# A nanobody against LSm3

The binder covers a largely hydrophobic surface of the U6 snRNA-associated Sm-like protein LSm3, where the N-terminal helix lies beside a strand near the C-terminus. It is a 125-residue nanobody whose CDR3 pairs with that strand, while CDR2 reaches acidic residues just past the helix. All structures and outcomes here come from a structure prediction model, and real binding may differ.

Target: MVDNVDPQQTTNTIEEPLDLFRLSLDEQIYVKMRNDRELRGRLHAYDQHLNIILGNVEETIYKSTKRNIPMLFVQGDGVVLVALH

Starting nanobody: QVQLQESGGGLVQAGGSLRLSCAASGRSISNMLMGWFRKAPGKEREFVAAIGASGGRTYYADSVKGRFAFSRDNAKNTVYLQMNSLKPEDTAVYYCVAQPLLRLLRRLSSEPDYWGQGTQVTVSS

A model of the two together, with the target as the first chain:
């Protein structure tokens, strides 16, 4: 085991880890969940634990089941990735 | 995959201005965070600026705030860094970067996914 220090270095990264989320407020984002759920919605809010609130959400289960959710709290523990959409 | 190509660097006197461009190809940048980093001789790479996917939000390193302005033109698949009131300490190779991911698994994305080749900016006294 060579290196288990902080994953962030200011030389190759955005200065604060949460700046990516701040820059993406009100943008359309994609969230992949651990259980084959995909969420597409507008980033309304986030916190320091990377829990997020999405608005105008389209939820898709991988077999094309879809539903629309006006506002959704997404617990960060269940998230595999978050990307701009 | 996206390829990023910077242009607009050069030699300029202190107090002058330059505008850097970064043209993207292979993929649209309209759904990516974009940024600029710079590397000066004898120093580590440092963050300069970032811009949200729609261009509505920007963030600047303290050393350049008020002097640099970051913009994007998603229709042209290009971003720009307007650099004003340049100082000798702004001398560096400037890299355009793109980042579609905000988070992978339990960690925030810590390094931009895509990097340009860089353009040299030299500010003389």
């Amino acid at each position: 085991m060579v290196d288990n220090v902080d994953p962030q270095q200011t030389t190759n990264t955005i200065e604060e880890p949460l700046d990516l989320f701040r820059l993406s407020l009100d943008e359309q984002i994609y969230v992949k969940m651990r259980n084959d759920r995909e969420l597409r919605g507008r980033l309304h809010a986030y916190d320091q634990h990377l829990n997020i609130i999405l608005g105008n959400v389209e939820e898709t289960i991988y077999k094309s089941t879809k539903r629309n959710i006006p506002m959704l709290f997404v617990q960060g523990d269940g998230v595999v990735l978050v990307a701009l959409h | 995959q996206v390829q990023l190509q910077e242009s607009g660097g050069g030699l300029v006197q202190a107090g002058g201005s330059l505008r850097l461009s970064c043209a993207a190809s292979g993929r649209s940048i309209s759904n990516m965070l974009m940024g600029w980093f710079r590397k000066a001789p004898g120093k580590e790479r440092e963050f300069v600026a970032a811009i949200g996917a729609s261009g509505g939000r920007t963030y600047y390193a303290d050393s350049v705030k008020g002097r640099f302005a970051f913009s994007r033109d998603n229709a042209k698949n290009t971003v720009y860094l307007q650099m004003n009131s340049l100082k000798p300490e702004d001398t560096a190779v400037y890299y355009c970067v793109a980042q579609p991911l905000l988070r992978l698994l339990r960690r925030l994305s810590s390094e931009p996914d895509y990097w340009g080749q860089g353009t040299q900016v030299t500010v003389s006294s």

Numbering is sequential along each chain and follows no antibody scheme. Every mutation is in the binder, and each step is built on, and compared with, the running best.

## Step 1: S110I

S110I is expected to make little difference, so the starting design stays. This CDR3 serine only grazes target T13, and isoleucine only grazes target E15, leaving its hydrophobic bulk mostly unused.

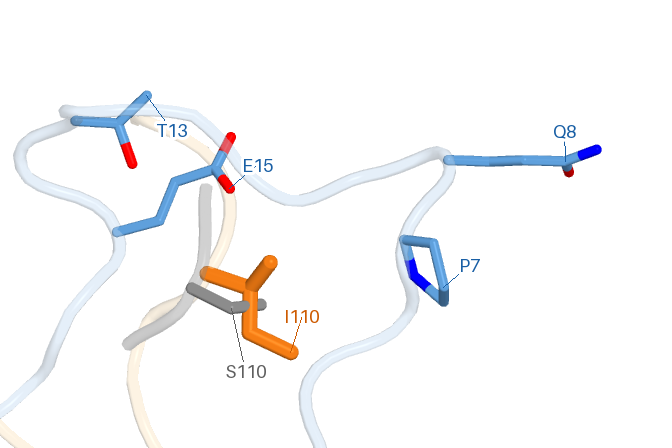
S110I near target T13 and E15, with the old side chain gray, the new one orange and target residues blue. Dashes in these pictures mark polar contacts in a single prediction; the description keeps to bonds found in a majority of the models.

## Step 2: P100L and R103F

P100L and R103F, both in CDR3, are expected to help, and the pair becomes the running best. Leucine keeps the proline's backbone hydrogen bond with target L84 and adds packing against it, although binder N31, L33 and A53 lose theirs.

Phenylalanine takes over the arginine's site among target F21, L50, V79 and V82. It gives up a hydrogen bond to the target's G76 backbone, reaches V80 and keeps the backbone pairing with V82. An aromatic ring plausibly suits these nonpolar neighbors better than a charged group, but either mutation could account for the gain.

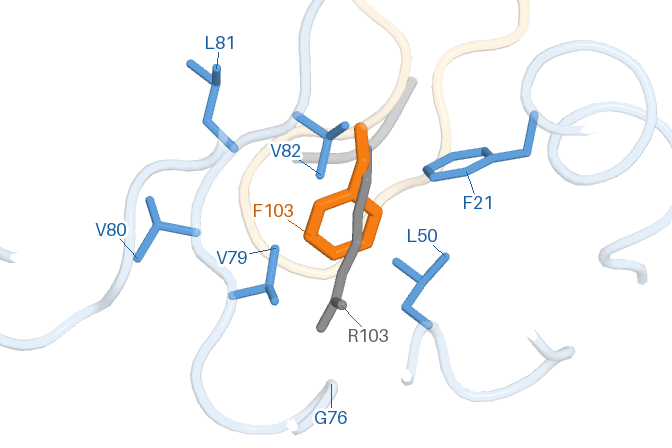
R103F with target F21, L50, V79, V80 and V82.

## Step 3: R57G

R57G is expected to hurt badly and is dropped. The CDR2 arginine packs against target L23 and L25, hydrogen-bonds to the L25 backbone and forms a salt bridge with D26. Glycine has no side chain for any of this, and the model can no longer place the binder reliably. As the only mutation, it marks R57 as a likely anchor.

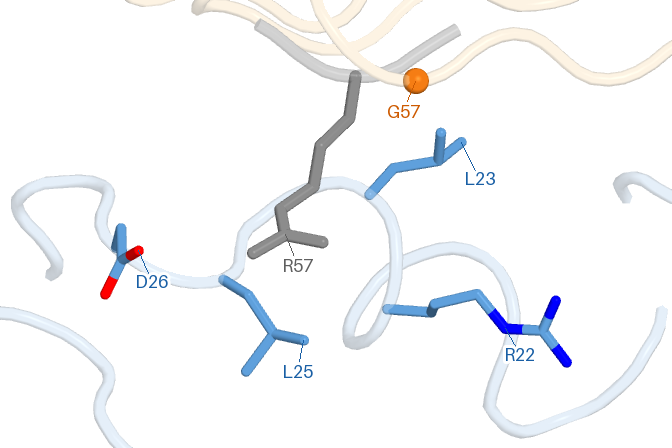
R57G beside target L23, L25 and D26.

## Step 4: L102G and F103H

A large loss is expected from L102G with F103H, and neither is kept. Both original CDR3 residues pack against target F21 and V82 and pair with the V82 backbone. The variant has no dependable pose, perhaps because deleting one hydrophobic side chain and making its neighbor polar strips the center of the interface.

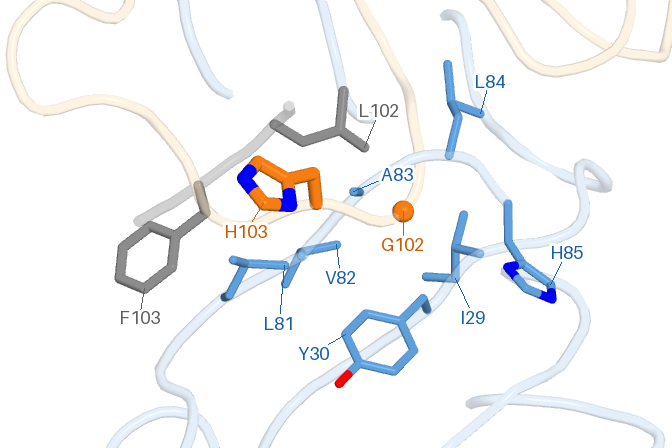
F103H and L102G, laid onto the earlier design's pose, near target L81, V82 and L84.

## Step 5: R57K, Y59Q and L102G

Together, R57K, Y59Q and L102G are expected to hurt severely, so the running best stands. The binder's position again becomes uncertain. Lysine retains the charge that faces target D26 but lacks arginine's broad hydrogen-bonding group, while binder Y59 only brushes target L23 to begin with. Because L102G also removes packing on target F21 and V82, this step cannot show whether lysine alone would serve.

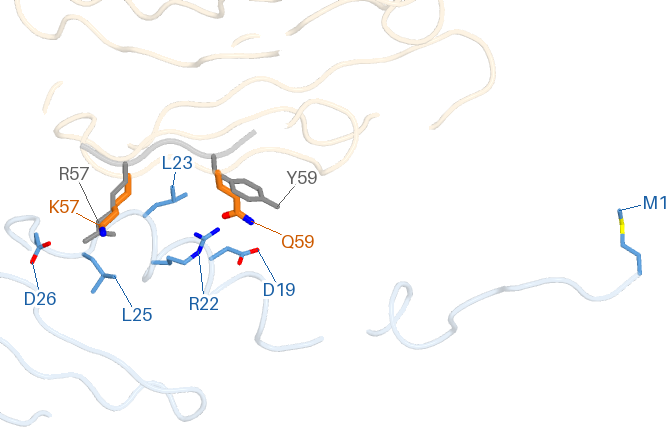
R57K and Y59Q near target R22, L23, L25 and D26.

## Step 6: L105E and P112L

L105E and P112L are expected to help and are carried forward. At CDR3 position 105, glutamate preserves the leucine's backbone hydrogen bond with target V80, packs against that valine and adds a salt bridge to target R34. Position 112 has no lasting contact with either side chain. Elsewhere, binder L33 and A53 regain target L84, while binder L108 leaves target L50. The charge pair is an appealing explanation, though an indirect effect of replacing the proline is also possible.

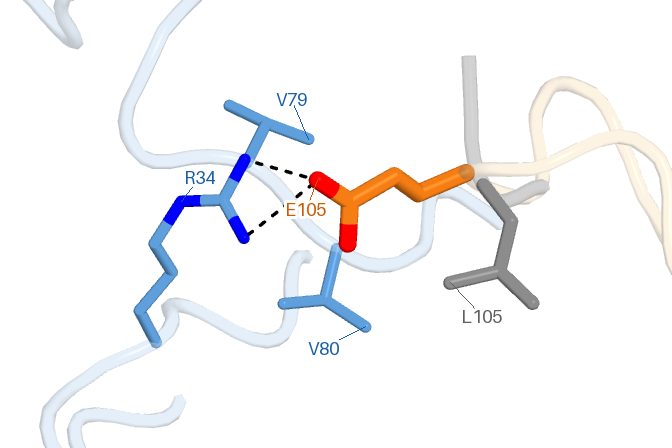
L105E with target R34, V79 and V80.

## Step 7: L104G and E105L

L104G with E105L is expected to be roughly neutral and is not adopted. Binder position 104 goes from packing on target L81 to light contact, and position 105 loses both its salt bridge to target R34 and its backbone bond with V80. The contacts do not explain why this costs so little, and the result cautions against treating the salt bridge as essential.

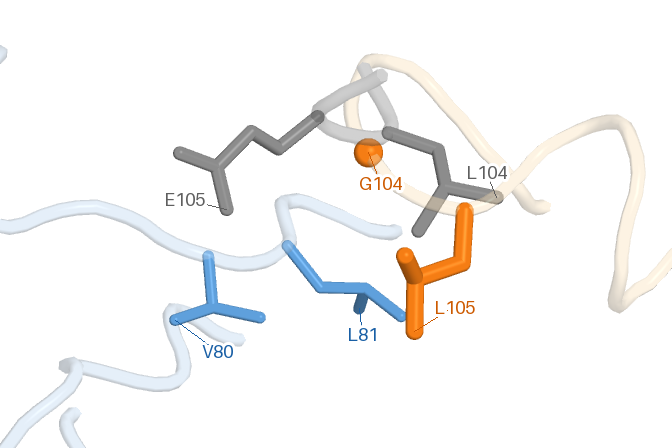
E105L and L104G near target V80 and L81, with the old binder laid onto the new pose.

## Step 8: G52L, L100F and R106L

The combination of G52L, L100F and R106L is expected to hurt greatly and is discarded. No convincing complex emerges. CDR2 glycine 52 lies just within reach of target L23 and E27, where leucine may not fit, and phenylalanine could crowd the contact that binder L100 makes with target L84. Binder R106 has no persistent contact to lose.

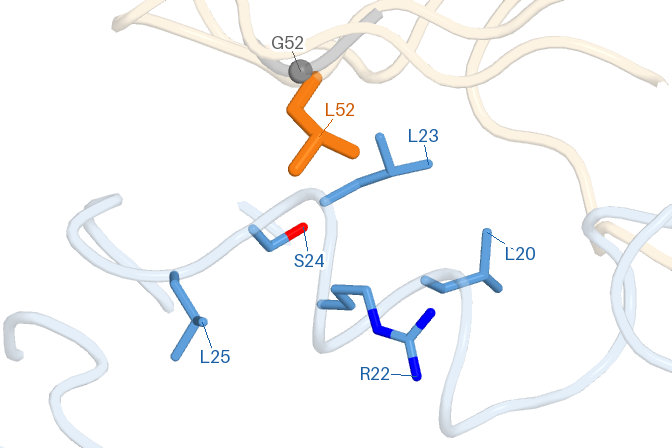
G52L, laid onto the earlier design's pose, near target L20, L23 and S24.

## Step 9: G52Y and R57N

G52Y and R57N are likewise expected to do serious harm, leaving the running best in place. The pose is unresolved. Tyrosine brings a large ring close to target L23 and E27, while the short, neutral asparagine cannot reproduce the arginine's salt bridge with target D26. Given step 3, losing R57 might be enough by itself.

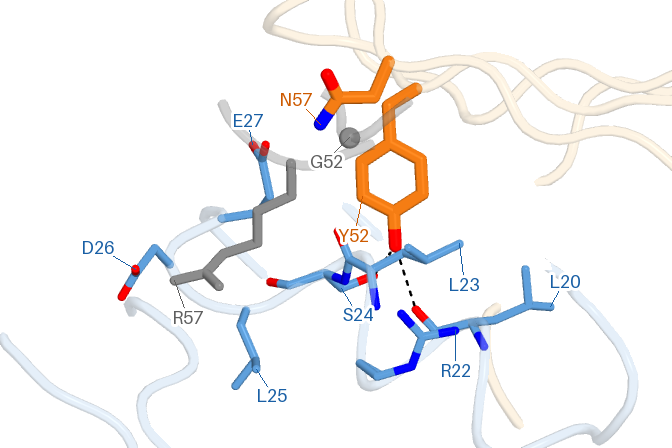
G52Y and R57N with target L23, L25, D26 and E27.

## Step 10: G52N, S54N and F103L

G52N, S54N and F103L are expected to hurt substantially, and all are set aside. Here the contacts can still be read. Binder N52 gains a hydrogen bond to target E27, but N54 keeps only the backbone bond of the serine's bonds to that residue. Binder L103 stays in the hydrophobic site yet loses target V80, and binder R57 slips off target L23.

Every replacement of G52 has come with a large predicted loss, suggesting a need for glycine's small size or flexibility, although none is tested alone.

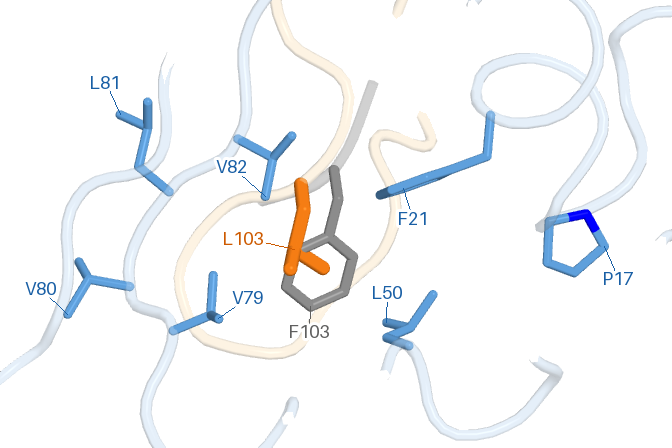
F103L among target F21, L50, V79, V80 and V82.

## Step 11: M32L and S54R

M32L and S54R are expected to hurt heavily, and neither is retained. CDR1 methionine 32 hardly meets target L84, whereas CDR2 serine 54 hydrogen-bonds to target E27. Arginine might seem a natural partner for a glutamate, but the model finds no trustworthy arrangement. The short serine may fit where a long side chain cannot, or M32L may disturb its own loop.

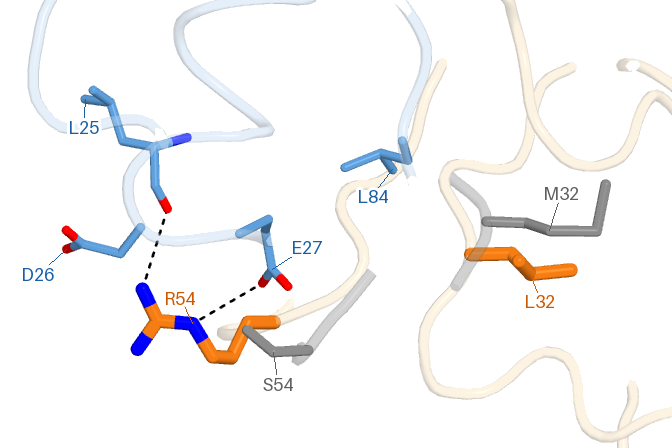
S54R and M32L with target D26, E27 and L84.

## Step 12: G56R

No real change is expected from G56R, which is left out. The CDR2 glycine makes no regular contact, and arginine only skims target D26. Placing a positive charge nearby does not produce a salt bridge.

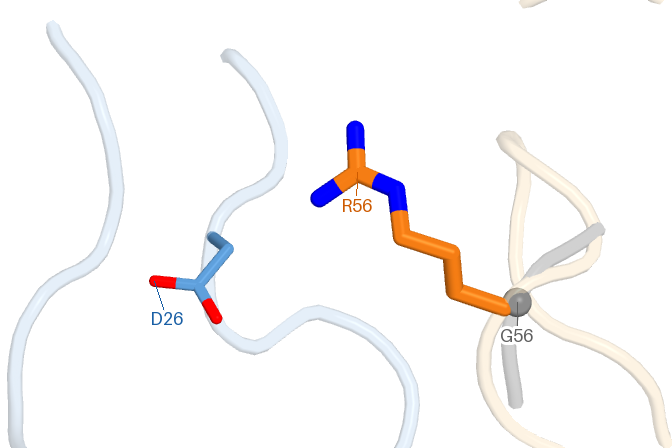
G56R beside target D26.

## Step 13: L33I, L104K and L108S

L33I, L104K and L108S are expected to help, giving a new running best. In CDR1, isoleucine packs on target L20, L23 and L84, just as leucine does. Binder K104 retains the contact with target L81, presumably through its hydrocarbon stem, and position 108 stays off the target. Binder Q99 also picks up target L20. A subtler fit or less exposed hydrophobic surface could be responsible, but the contacts single out no mutation.

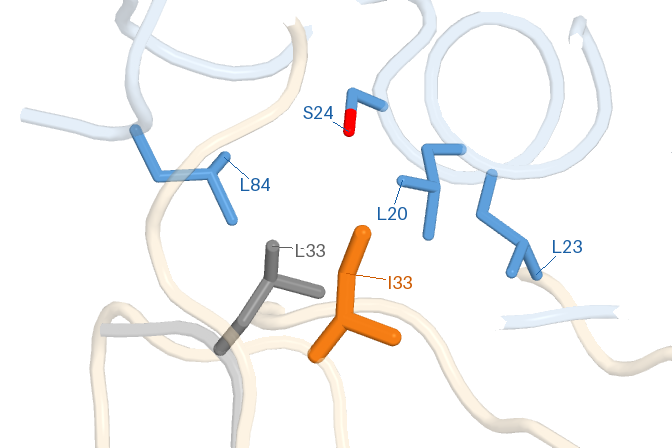
L33I with target L20, L23 and L84.

## Step 14: L101I, F103M and R107P

L101I, F103M and R107P are expected to leave things about level, and the running best is unchanged. Binder I101 packs on target L81 as the leucine does, and P107 gives up only a faint contact with target Q9. Methionine at 103 loses target V79 and V80 but holds F21, L50 and V82, so a flexible hydrophobic side chain appears workable in this combination.

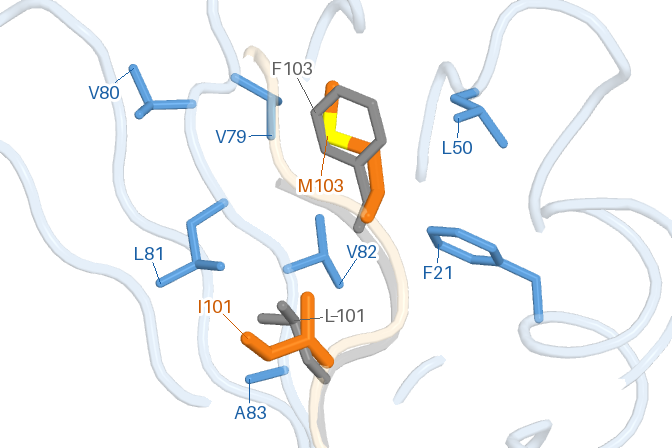
F103M and L101I near target F21, L50, L81 and V82.

## Step 15: I33V, R107T and L112S

I33V, R107T and L112S are expected to hurt and are not taken up. Valine, one carbon smaller than isoleucine, keeps target L20 but no longer packs on L23 or L84. Binder K104 also loses target L81. Positions 107 and 112 have little or no contact either way, so reduced packing at 33 is a likely, though unisolated, cause.

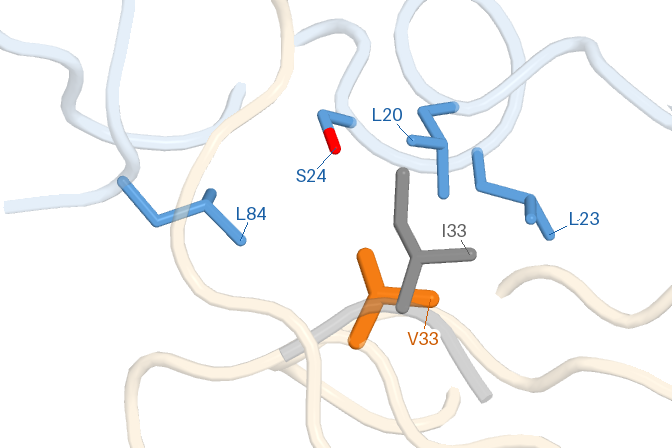
I33V with target L20, L23 and L84.

## Step 16: Q99I

On its own, Q99I is expected to help, and it joins the running best. Both side chains at this CDR3 position pack against target L20. The partner is unchanged, so the benefit probably comes from presenting a fully nonpolar surface to the leucine in place of a polar amide.

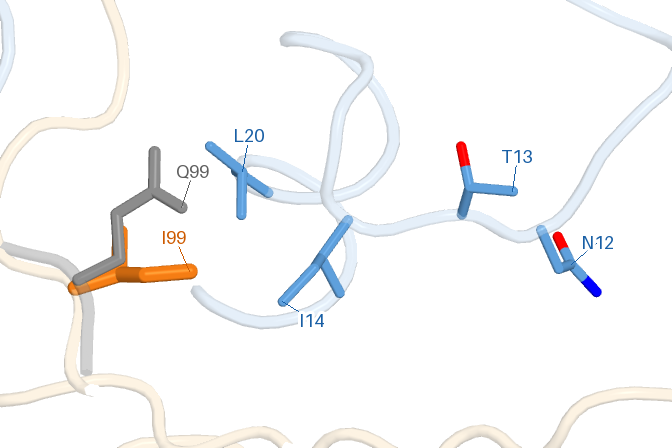
Q99I near target I14 and L20.

## Step 17: I33L and K104L

Restoring the original leucines through I33L and K104L is expected to hurt, so I33 and K104 remain. Binder L33 touches target L20 and L23 but misses L84, while position 104 packs on target L81 either way. This suggests that at least one of these positions contributed in step 13, with the lost contact pointing tentatively to 33.

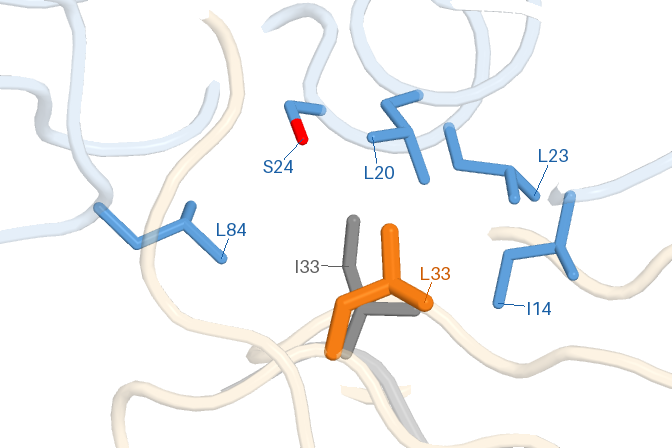
I33L with target L20, L23 and L84.

## Step 18: Y59F

Y59F is expected neither to help nor to hurt appreciably, and tyrosine stays. The CDR2 ring still packs on target R22 and adds D19, so the hydroxyl seems dispensable.

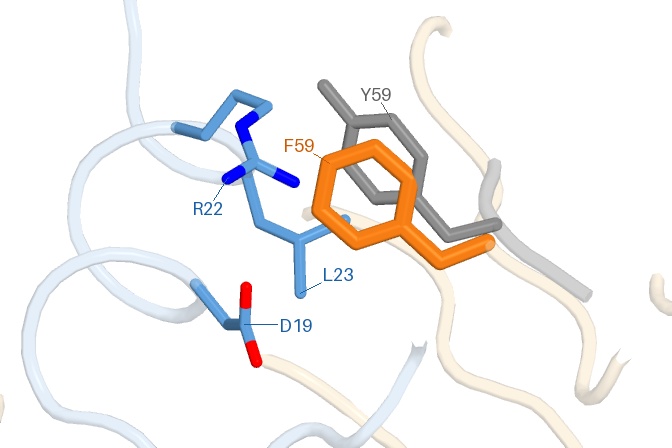
Y59F near target D19, R22 and L23.

## The resulting design

The best design is the one from step 16, carrying L33I, Q99I, P100L, R103F, L104K, L105E, L108S and P112L. It is predicted to be far better than the start, with a confidently modelled interface.

Final nanobody: QVQLQESGGGLVQAGGSLRLSCAASGRSISNMIMGWFRKAPGKEREFVAAIGASGGRTYYADSVKGRFAFSRDNAKNTVYLQMNSLKPEDTAVYYCVAILLLFKERRSSSELDYWGQGTQVTVSS

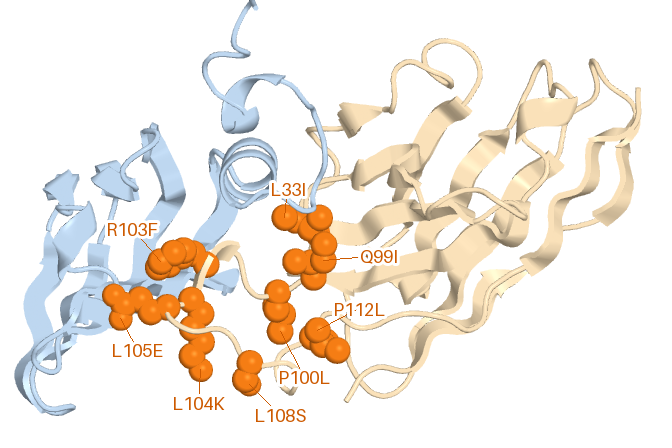
The final complex, with the target pale blue, the binder pale orange and side chains that differ from the start as orange spheres.

## What LSm3 wants from a binder

The predictions favor a CDR3 that pairs its backbone with target V80, V82 and L84 and presents hydrophobic side chains alongside. Binder L100 covers target L84, while L102 and F103 meet F21 and V82, with methionine apparently tolerable at 103. Isoleucine at binder 99 suits target L20, and isoleucine at 33 spans target L20, L23 and L84. Binder K104 and E105 fit at the edge, though the salt bridge to target R34 appears optional.

In CDR2, the predictions favor R57 against target L23, L25 and D26 and, less certainly, G52 and S54 beside target E27. They argue against replacing R57, adding bulk at 52 or 54, or shrinking 33 or 102, though of these only R57G is tested alone. Larger side chains at the peripheral binder positions 56 and 110 bring no expected benefit.